Target, a McjB C-terminal domain-containing protein (microcin J25-processing protein family) from Nitrospirota: MSLVRKYRVIVATGVVVVGVRIASRLTSLRRLLGWLLCEMSGDPDERTMEDVAYYVDRWLALFPYNLKGNCFPRALALFFFARRAGLPVQFKCGVMMLNQQLEGHAWLVLDGHVFLEPSSYWQSFTVTVSFPESLVSSSTRSSRIS

Starting design, a 64-residue minibinder: KSAFRQFLKNVNGQFARAIFEDFSEDEIDEIIARLRKASKGKSREETNEILRRIIKEIREKRAR

The two are predicted to dock like this:
Amino acid sequence: MSLVRKYRVIVATGVVVVGVRIASRLTSLRRLLGWLLCEMSGDPDERTMEDVAYYVDRWLALFPYNLKGNCFPRALALFFFARRAGLPVQFKCGVMMLNQQLEGHAWLVLDGHVFLEPSSYWQSFTVTVSFPESLVSSSTRSSRIS
Amino acid sequence: KSAFRQFLKNVNGQFARAIFEDFSEDEIDEIIARLRKASKGKSREETNEILRRIIKEIREKRAR
């Protein structure tokens, strides 16, 4: 990766991480996801997303929240970049019960598989939000005649 | 005092409402109350299956 491209990725990831953290305080999750959404046609670039995820994680580490709080801005930032990289990811978040307390988590899915998720932690969660909604996959086996 | 307010303390507050964006506070309190009762003595996997079922039931009830 050239020095100029590396610098651009570092700056862009920092701007987006800060931006999503600020925006999440100012608006609802659904509205924010709508702002981040992009329908990009073109060659998908999964390889660039590895670099993006690395720098997003470095930026989040500079401003440590409690550990539970970093997964949401991480997922939001990666959603932004993945969509603009031509990858039709879905943002998902959900809950689980652990030791009689609810825990929350957020992650991305691409083509039915988790995307850039560092562990299998997501597997224990029940999805409560999917964005975009399953409208693209809403064609059911039993089509209704309207 | 409500189970929903307890949940806010356990999850980052700015994202807690997002996780349950589609549910009212009464529905969230119902989910938590049902899950606490049903999950006593159960494994983590059993508890999460119960949670999945409760959420599905409430969503199906709302969709009618």
């Amino acid at each position: 990766m050239s020095l100029v491209r590396k610098y651009r990725v570092i700056v862009a990831t920092g701007v987006v991480v800060v931006g999503v953290r600020i925006a999440s305080r100012l608006t609802s999750l659904r509205r924010l996801l709508g702002w981040l959404l992009c329908e990009m046609s073109g060659d998908p670039d999964e390889r660039t997303m590895e670099d993006v995820a690395y720098y997003v994680d470095r930026w989040l580490a500079l401003f440590p929240y409690n550990l539970k709080g970093n997964c949401f801005p991480r997922a939001l930032a990666l959603f932004f970049f993945a969509r603009r990289a031509g990858l039709p990811v879905q943002f998902k978040c959900g809950v689980m019960m652990l030791n009689q307390q609810l825990e929350g988590h957020a992650w991305l899915v691409l083509d039915g598989h988790v995307f850039l998720e560092p562990s299998s932690y997501w597997q224990s969660f029940t999805v409560t939000v999917s964005f975009p909604e399953s409208l693209v996959s809403s064609s059911t086996r039993s089509s209704r005649i309207s | 005092k409500s189970a929903f307010r307890q949940f806010l303390k356990n999850v980052n507050g700015q994202f807690a409402r997002a996780i349950f964006e589609d549910f009212s506070e009464d529905e969230i309190d119902e989910i938590i109350a049902r899950l606490r009762k049903a999950s006593k003595g159960k494994s983590r996997e059993e508890t999460n299956e119960i949670l999945r079922r409760i959420i599905k039931e409430i969503r199906e009830k709302r969709a009618r």

The site ran across three target strands, around Val95, Leu102 and Thr128, and onto neighboring helices bearing Phe72, Arg25 and Arg30. Of the binder's four helices, the first lay against target Gln101 and Leu102. The second set Phe15 and Ile19 against target Phe72, with the Ile19 backbone hydrogen-bonded to target Thr128. The third and fourth covered target Met97 and Thr126.

All structures here were computed, and the effect of each replacement was judged from the predicted interface, with nothing measured. Each design was made from the best one so far, the baseline, and compared with it.

## Design 1: K56E

K56E left predicted affinity essentially unchanged. Neither lysine nor glutamate at this helix 4 position kept a steady contact with the target, so the charge reversal apparently had nothing to act on. The starting design remained the baseline.

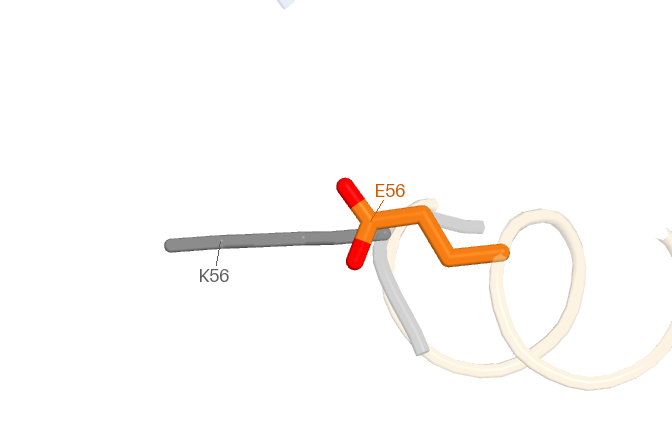
K56E, with the old side chain gray and the new one orange; target residues, blue in these close-ups, are too distant to appear here. Here and below, any dashes link polar atoms that lie close in one sampled model; the description keeps to bonds found in a majority of the models.

## Design 2: F7L/I19L/R36L

With F7L/I19L/R36L the modelled interface improved, and this became the baseline. In helix 1, Leu7 gave up the phenylalanine's contact with target Val95, kept Leu102 and added Met97 and Gln101. In helix 2, Leu19 retained the backbone bond to target Thr128 while its packing shifted from that residue to Cys93. Leucine branches farther from the backbone than isoleucine, which may suit the shallow surface over target Gly94 and Gly104. Binder position 36 only grazed the target either way. No single replacement could be credited.

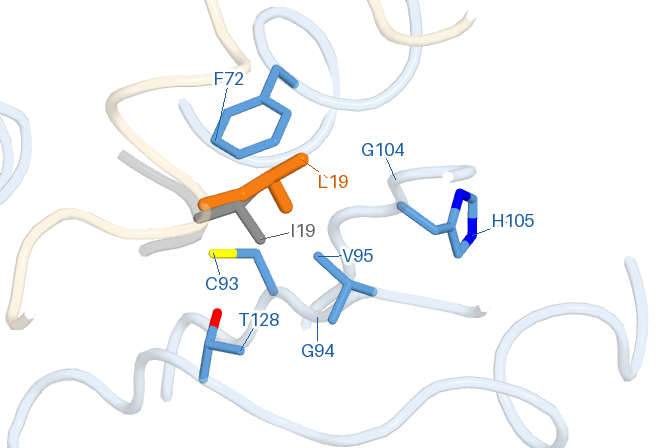
I19L among target Phe72, Cys93, Gly94, Val95, Gly104 and Thr128.

## Design 3: N12E

N12E was predicted to boost binding and was carried forward. In the loop after helix 1, Asn12 had only brushed target Asn66, whereas the longer, negatively charged glutamate formed a salt bridge with target Arg21. That pairing plausibly explained the gain, along with new packing of binder Leu8 and Asn10 against target Glu103.

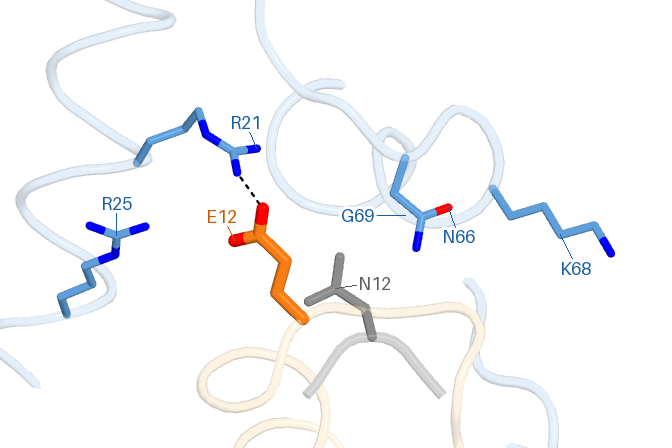
N12E near target Arg21, Arg25, Asn66 and Lys68.

## Design 4: L7F/L8K/L19I

Predicted affinity was far lower for L7F/L8K/L19I. Phe7 regained target Val95 but lacked the main-chain hydrogen bond that Leu7 had made with target Leu102. Lys8 abandoned the leucine's packing on target Leu102 and Glu103, and Ile19 lost target Cys93 and Gly104. Helices 1 and 2 both seemed less well seated, and design 3 stayed the baseline.

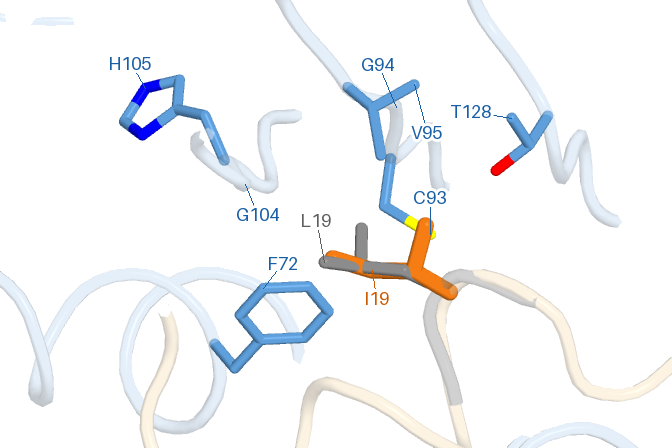
L19I with target Phe72, Cys93, Gly94, Val95, Gly104 and Thr128.

## Design 5: K9D/N10H/R52K

K9D/N10H/R52K underperformed in silico and was dropped. Binder Asn10, late in helix 1, had hydrogen-bonded to the backbones of target Gly69 and Gly104. The bulkier histidine lost both bonds and engaged target Gln101 instead. Binder position 9 went from marginal contact to none, and Lys52 lay on target Thr126 as the arginine had, leaving His10 the likeliest cause.

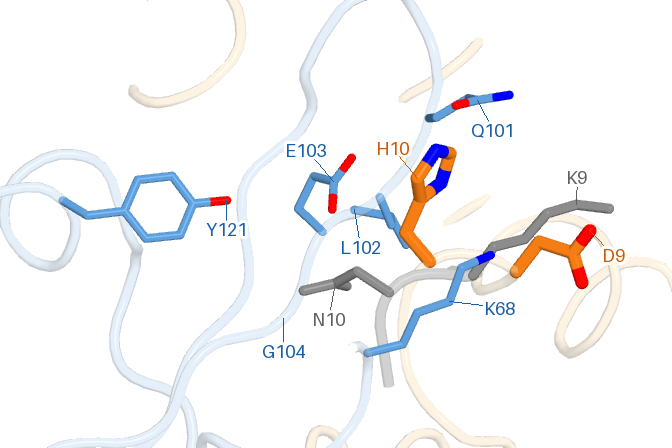
N10H and K9D beside target Lys68, Gln101, Leu102, Glu103 and Gly104.

## Design 6: V11P/E21N

The modelled interface deteriorated with V11P/E21N, so neither loop replacement was kept. Pro11 lost the valine's packing on target Phe72 and Gly104. Binder Glu21 had accepted hydrogen bonds from the backbone of target Leu29 and Arg30, at the start of a helix, where a negative charge is generally welcome. The shorter, neutral asparagine held only Leu29.

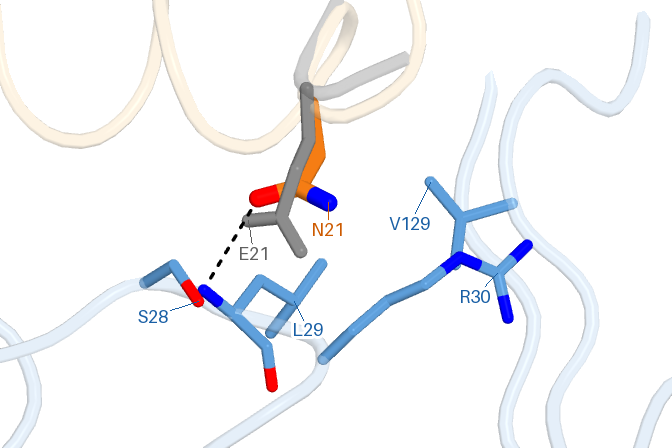
E21N next to target Ser28, Leu29, Arg30 and Val129.

## Design 7: Q14P/T47S

Q14P/T47S outperformed in silico and became the baseline. Pro14 touched target Ser24 and Arg25 more lightly than the glutamine had, and Ser47, in helix 4, still rested on target Met97. These contacts did not explain the gain. Proline often suits the first turn of a helix, so it may have steadied helix 2.

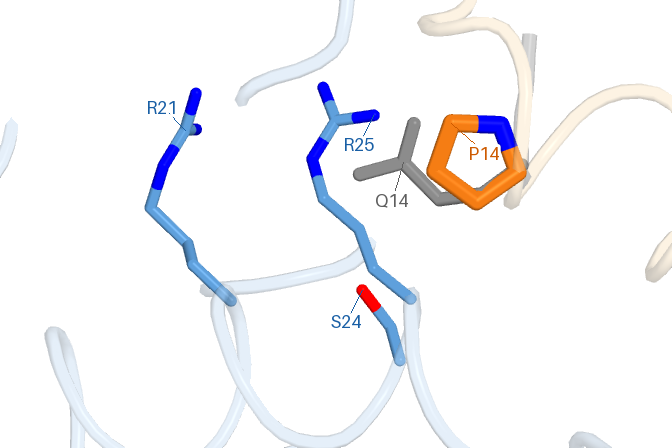
Q14P facing target Arg21, Ser24 and Arg25.

## Design 8: L8K

L8K alone was predicted to diminish binding and was not kept. Leucine had packed on target Leu102 and Glu103, while lysine found no steady partner, not even the oppositely charged Glu103. Binder Leu7 and Asn10 also lost their bonds to the backbone of target Leu102 and Gly104, though Asn10 gained one to Leu102. In this pose, the leucine seemed to help seat helix 1.

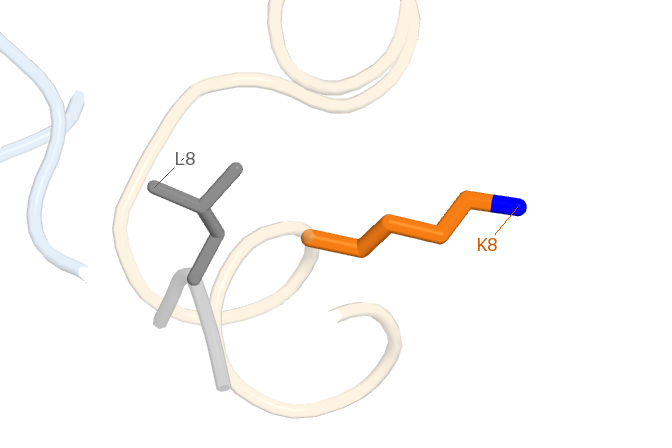
L8K, with the old binder laid onto the new pose and no target residue close enough to draw.

## Design 9: S47P

Predicted affinity was lower with S47P, leaving design 7 as the baseline. Proline still packed on target Met97, but binder Arg44 lost target Leu98, and binder Asn48 no longer packed on Met97. Lacking a backbone NH, proline may have distorted this part of helix 4.

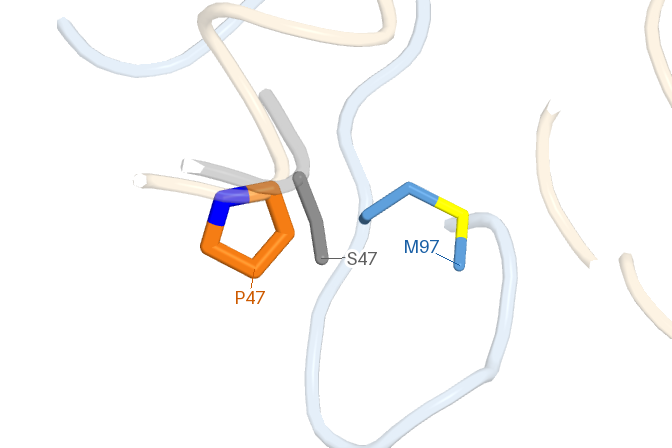
S47P against target Met97.

## Design 10: E21F/L51W/R52T

E21F/L51W/R52T underperformed badly in silico and was discarded. The complex could not be modelled with confidence, so no new contacts could be read. Phenylalanine cannot reproduce the side-chain hydrogen bonds of binder Glu21, and tryptophan may have been too large where binder Leu51 had met target Val95 and Met96. Both explanations were conjecture, as was any role for binder Thr52.

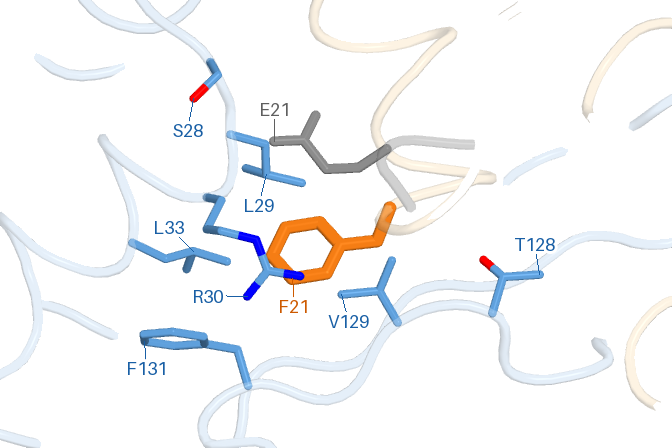
E21F with target Ser28, Leu29, Arg30, Leu33 and Phe131.

## Design 11: L19S/D22W/E60M

The modelled interface deteriorated sharply with L19S/D22W/E60M, and the baseline stood. Ser19 kept the backbone bond to target Thr128 and added one to Gly94, but lost the leucine's packing on target Phe72, Cys93, Val95 and Gly104. A small polar group probably filled this hydrophobic patch poorly. Trp22 exchanged a salt bridge with target Arg30 for packing on Leu29, Arg30 and Val129. Binder position 60 stayed clear of the target.

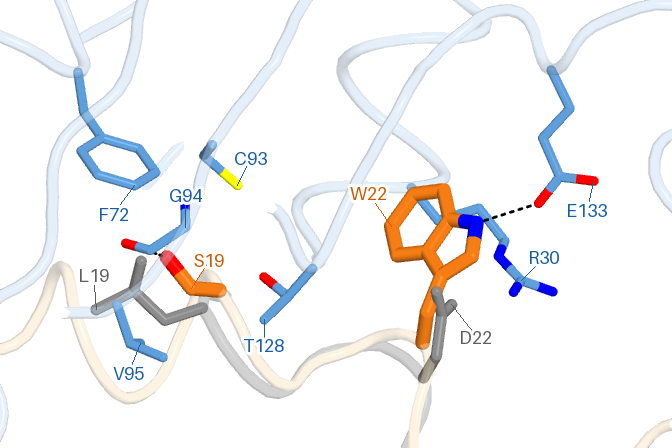
L19S and D22W with target Arg30, Phe72, Gly94, Val95, Thr128 and Glu133.

## Design 12: D22E

D22E lowered predicted affinity and was dropped. In the loop after helix 2, Asp22 had paired with target Arg30 despite the like charge of target Glu133 nearby. Glutamate, one methylene longer, lost the bridge and only grazed target Thr128, while binder Glu21 lost its bond to the backbone of target Leu29. Length evidently mattered as well as charge.

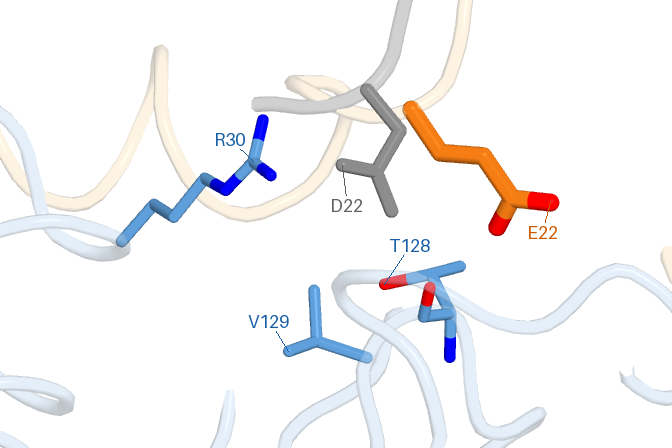
D22E near target Arg30, Thr128 and Val129.

## Design 13: L8K/K9Q/L51Y

L8K/K9Q/L51Y was predicted to boost binding and became the baseline. The binder shifted on the target. In helix 4, Tyr51 lay on target Thr128, whereas the leucine had packed on Val95 and Met96, and binder Phe15 gained target Cys71 and Cys93. Neither Lys8 nor Gln9 made steady contact. Since L8K had been unfavorable alone, the tyrosine was the most plausible driver, its broad ring perhaps favoring a pose that no longer needed Leu8, but it was not tested in isolation.

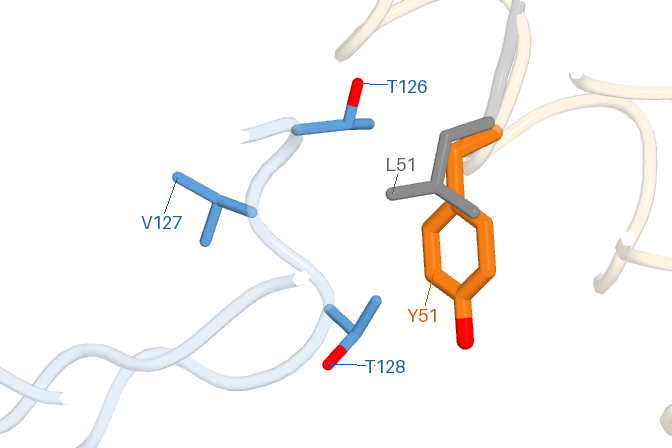
L51Y by target Thr126, Val127 and Thr128, with the old binder laid onto the new pose.

## Design 14: Q9N/N10H/L19I

Predicted affinity was much lower for Q9N/N10H/L19I, which was set aside. His10 kept a hydrogen bond to target Gln101 but lost the asparagine's bond to the backbone of target Leu102. Ile19 traded target Cys93 and Gly94 for Phe72 and Thr128, and binder Phe15 withdrew from target Cys71, Cys93 and Gly104. Binder position 9 still had no partner, pointing to the other two replacements.

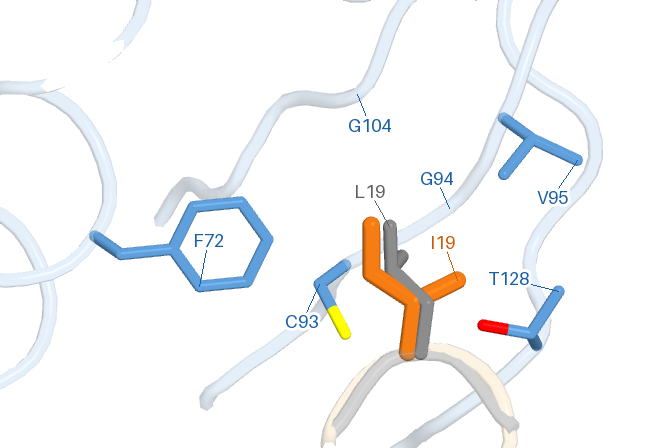
L19I amid target Phe72, Cys93, Gly94, Val95 and Thr128.

## Design 15: E21A/I32V/Y51L

E21A/I32V/Y51L was predicted to diminish binding greatly and was not kept. Ala21 lost the glutamate's bonds to the backbone of target Leu29 and Arg30, as well as its salt bridge with Arg30. In helix 3, the shorter Val32 no longer reached target Leu102. Leu51 returned to target Val95 and Met96, the pose shifted, and binder Phe15 left target Cys71 and Cys93. Any of these losses could have contributed.

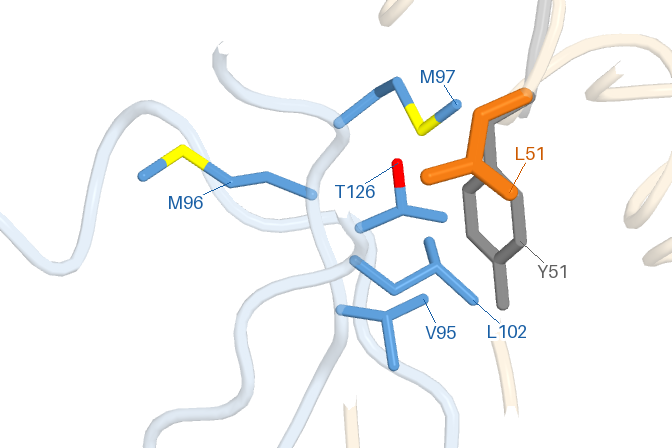
Y51L near target Val95, Met96, Met97 and Thr126, with the old binder laid onto the new pose.

## Design 16: N10H/L19I/K37E

With N10H/L19I/K37E the modelled interface deteriorated markedly, and the baseline was unchanged. Binder position 37, in helix 3, engaged the target with neither charge. As in design 14, His10 lost the bond to target Leu102, Ile19 lost target Cys93, and binder Phe15 moved toward target Ser24 and Pro73. The repetition implicated the shared pair without separating its members.

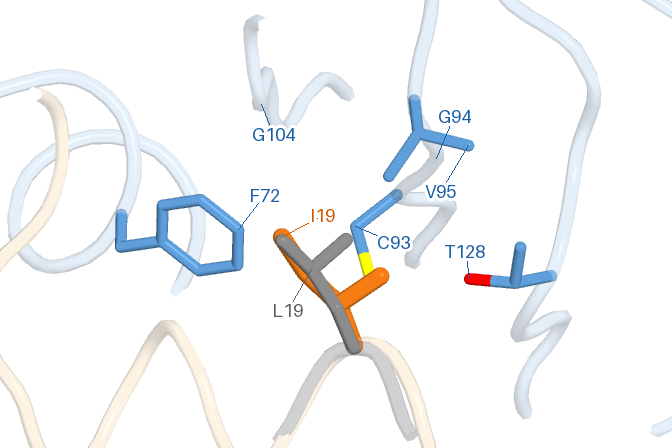
L19I beside target Phe72, Cys93, Gly94, Val95 and Thr128.

## Design 17: N10H/L19I/L35A

N10H/L19I/L35A also underperformed by a wide margin in silico and was dropped. His10 again missed the backbone of target Leu102, and Ile19 lost target Cys93 and Gly94. In helix 3, Ala35 gave up the leucine's packing on target Thr126. Helix 4 appeared to loosen too, with binder Arg44, Ser47 and Tyr51 losing contacts to target Phe125, Thr126 and Thr128, respectively.

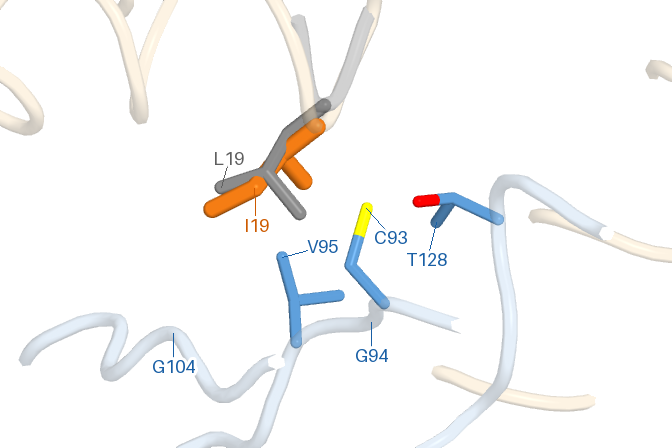
L19I against target Cys93, Gly94, Val95, Gly104 and Thr128.

## Design 18: N10H/Y51L/R64Q

N10H/Y51L/R64Q gave far lower predicted affinity, so design 13 remained the baseline. His10 only brushed target Gln101, without the asparagine's hydrogen bonds. Leu51 went back to target Val95 and Met96, and in the shifted pose binder Phe15 lost target Cys93 and binder Phe20 lost target Thr128. The binder's C-terminal residue 64 had no steady contact either way. Retaining Leu19 was not enough to offset these changes.

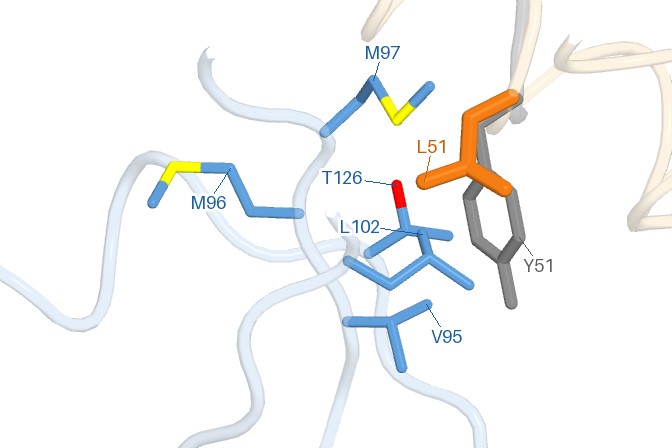
Y51L with target Val95, Met96, Met97 and Thr126, the old binder laid onto the new pose.

## Design 19: L7F/L19I/Y51L

L7F/L19I/Y51L, which restored three starting residues, was predicted to diminish binding severely and was not kept. Phe7 held target Leu102 but lost Glu103, Ile19 lost target Cys93, and Leu51 moved from target Thr128 to Val95, Met96 and Thr126. The pose shifted, and binder Asn10, though unchanged, lost its bond to the backbone of target Leu102, suggesting that this bond depended on how the whole binder sat.

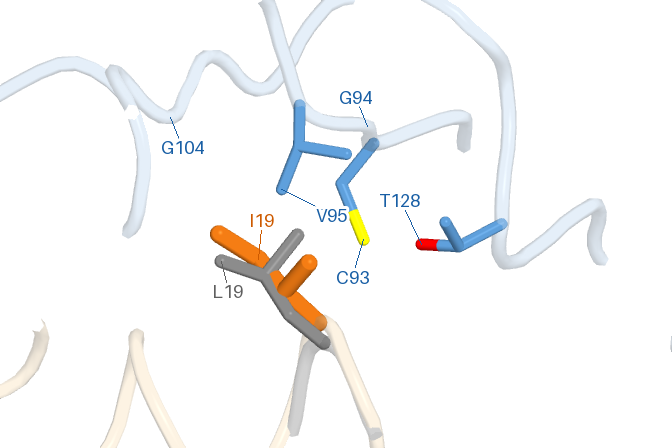
L19I near target Cys93, Gly94, Val95, Gly104 and Thr128.

## The best design and what the target favored

Design 13 was the best overall, with a confidently modelled interface and far higher predicted affinity than the start. It carried F7L/L8K/K9Q/N12E/Q14P/I19L/R36L/T47S/L51Y.

Final sequence: KSAFRQLKQNVEGPFARALFEDFSEDEIDEIIARLLKASKGKSREESNEIYRRIIKEIREKRAR

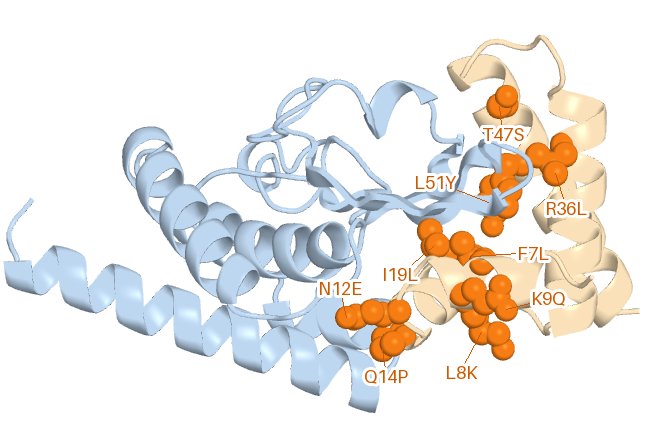
The final complex, with the target pale blue, the binder pale orange and side chains that differ from the start as orange spheres.

At the center, the predictions favored hydrophobic side chains fitted closely to the target's strands. Binder Phe15 lay against target Cys71, Phe72, Cys93 and Gly104 through Ala106. Leu19 covered target Cys93 through Val95, with its backbone bonded to Thr128, and binder Phe20 and Tyr51 flanked that threonine. Leucine at 19 and tyrosine at 51 were preferred, although both were only tested alongside other replacements. Binder Leu7 and Ile32 covered target Leu102, and Leu35 covered target Thr126.

Around this core, the predictions favored polar groups able to reach the target's backbone: Asn10 for target Leu102, Glu21 for Leu29 and Arg30, and Arg44 and Asn48 for Phe125 and Val127. Glutamate at binder position 12 and aspartate at 22 suited the target's arginines in earlier baselines, though neither salt bridge featured in the final pose. Proline was accommodated at 14, and lysine at 8 only in the shifted pose.

The predictions argued against proline at 47 and glutamate at 22. In combination with other changes, they also disfavored phenylalanine at 7, histidine at 10, proline at 11, isoleucine or serine at 19, loss of the carboxylate at 21, smaller side chains at 32 and 35, and tryptophan or a return to leucine at 51.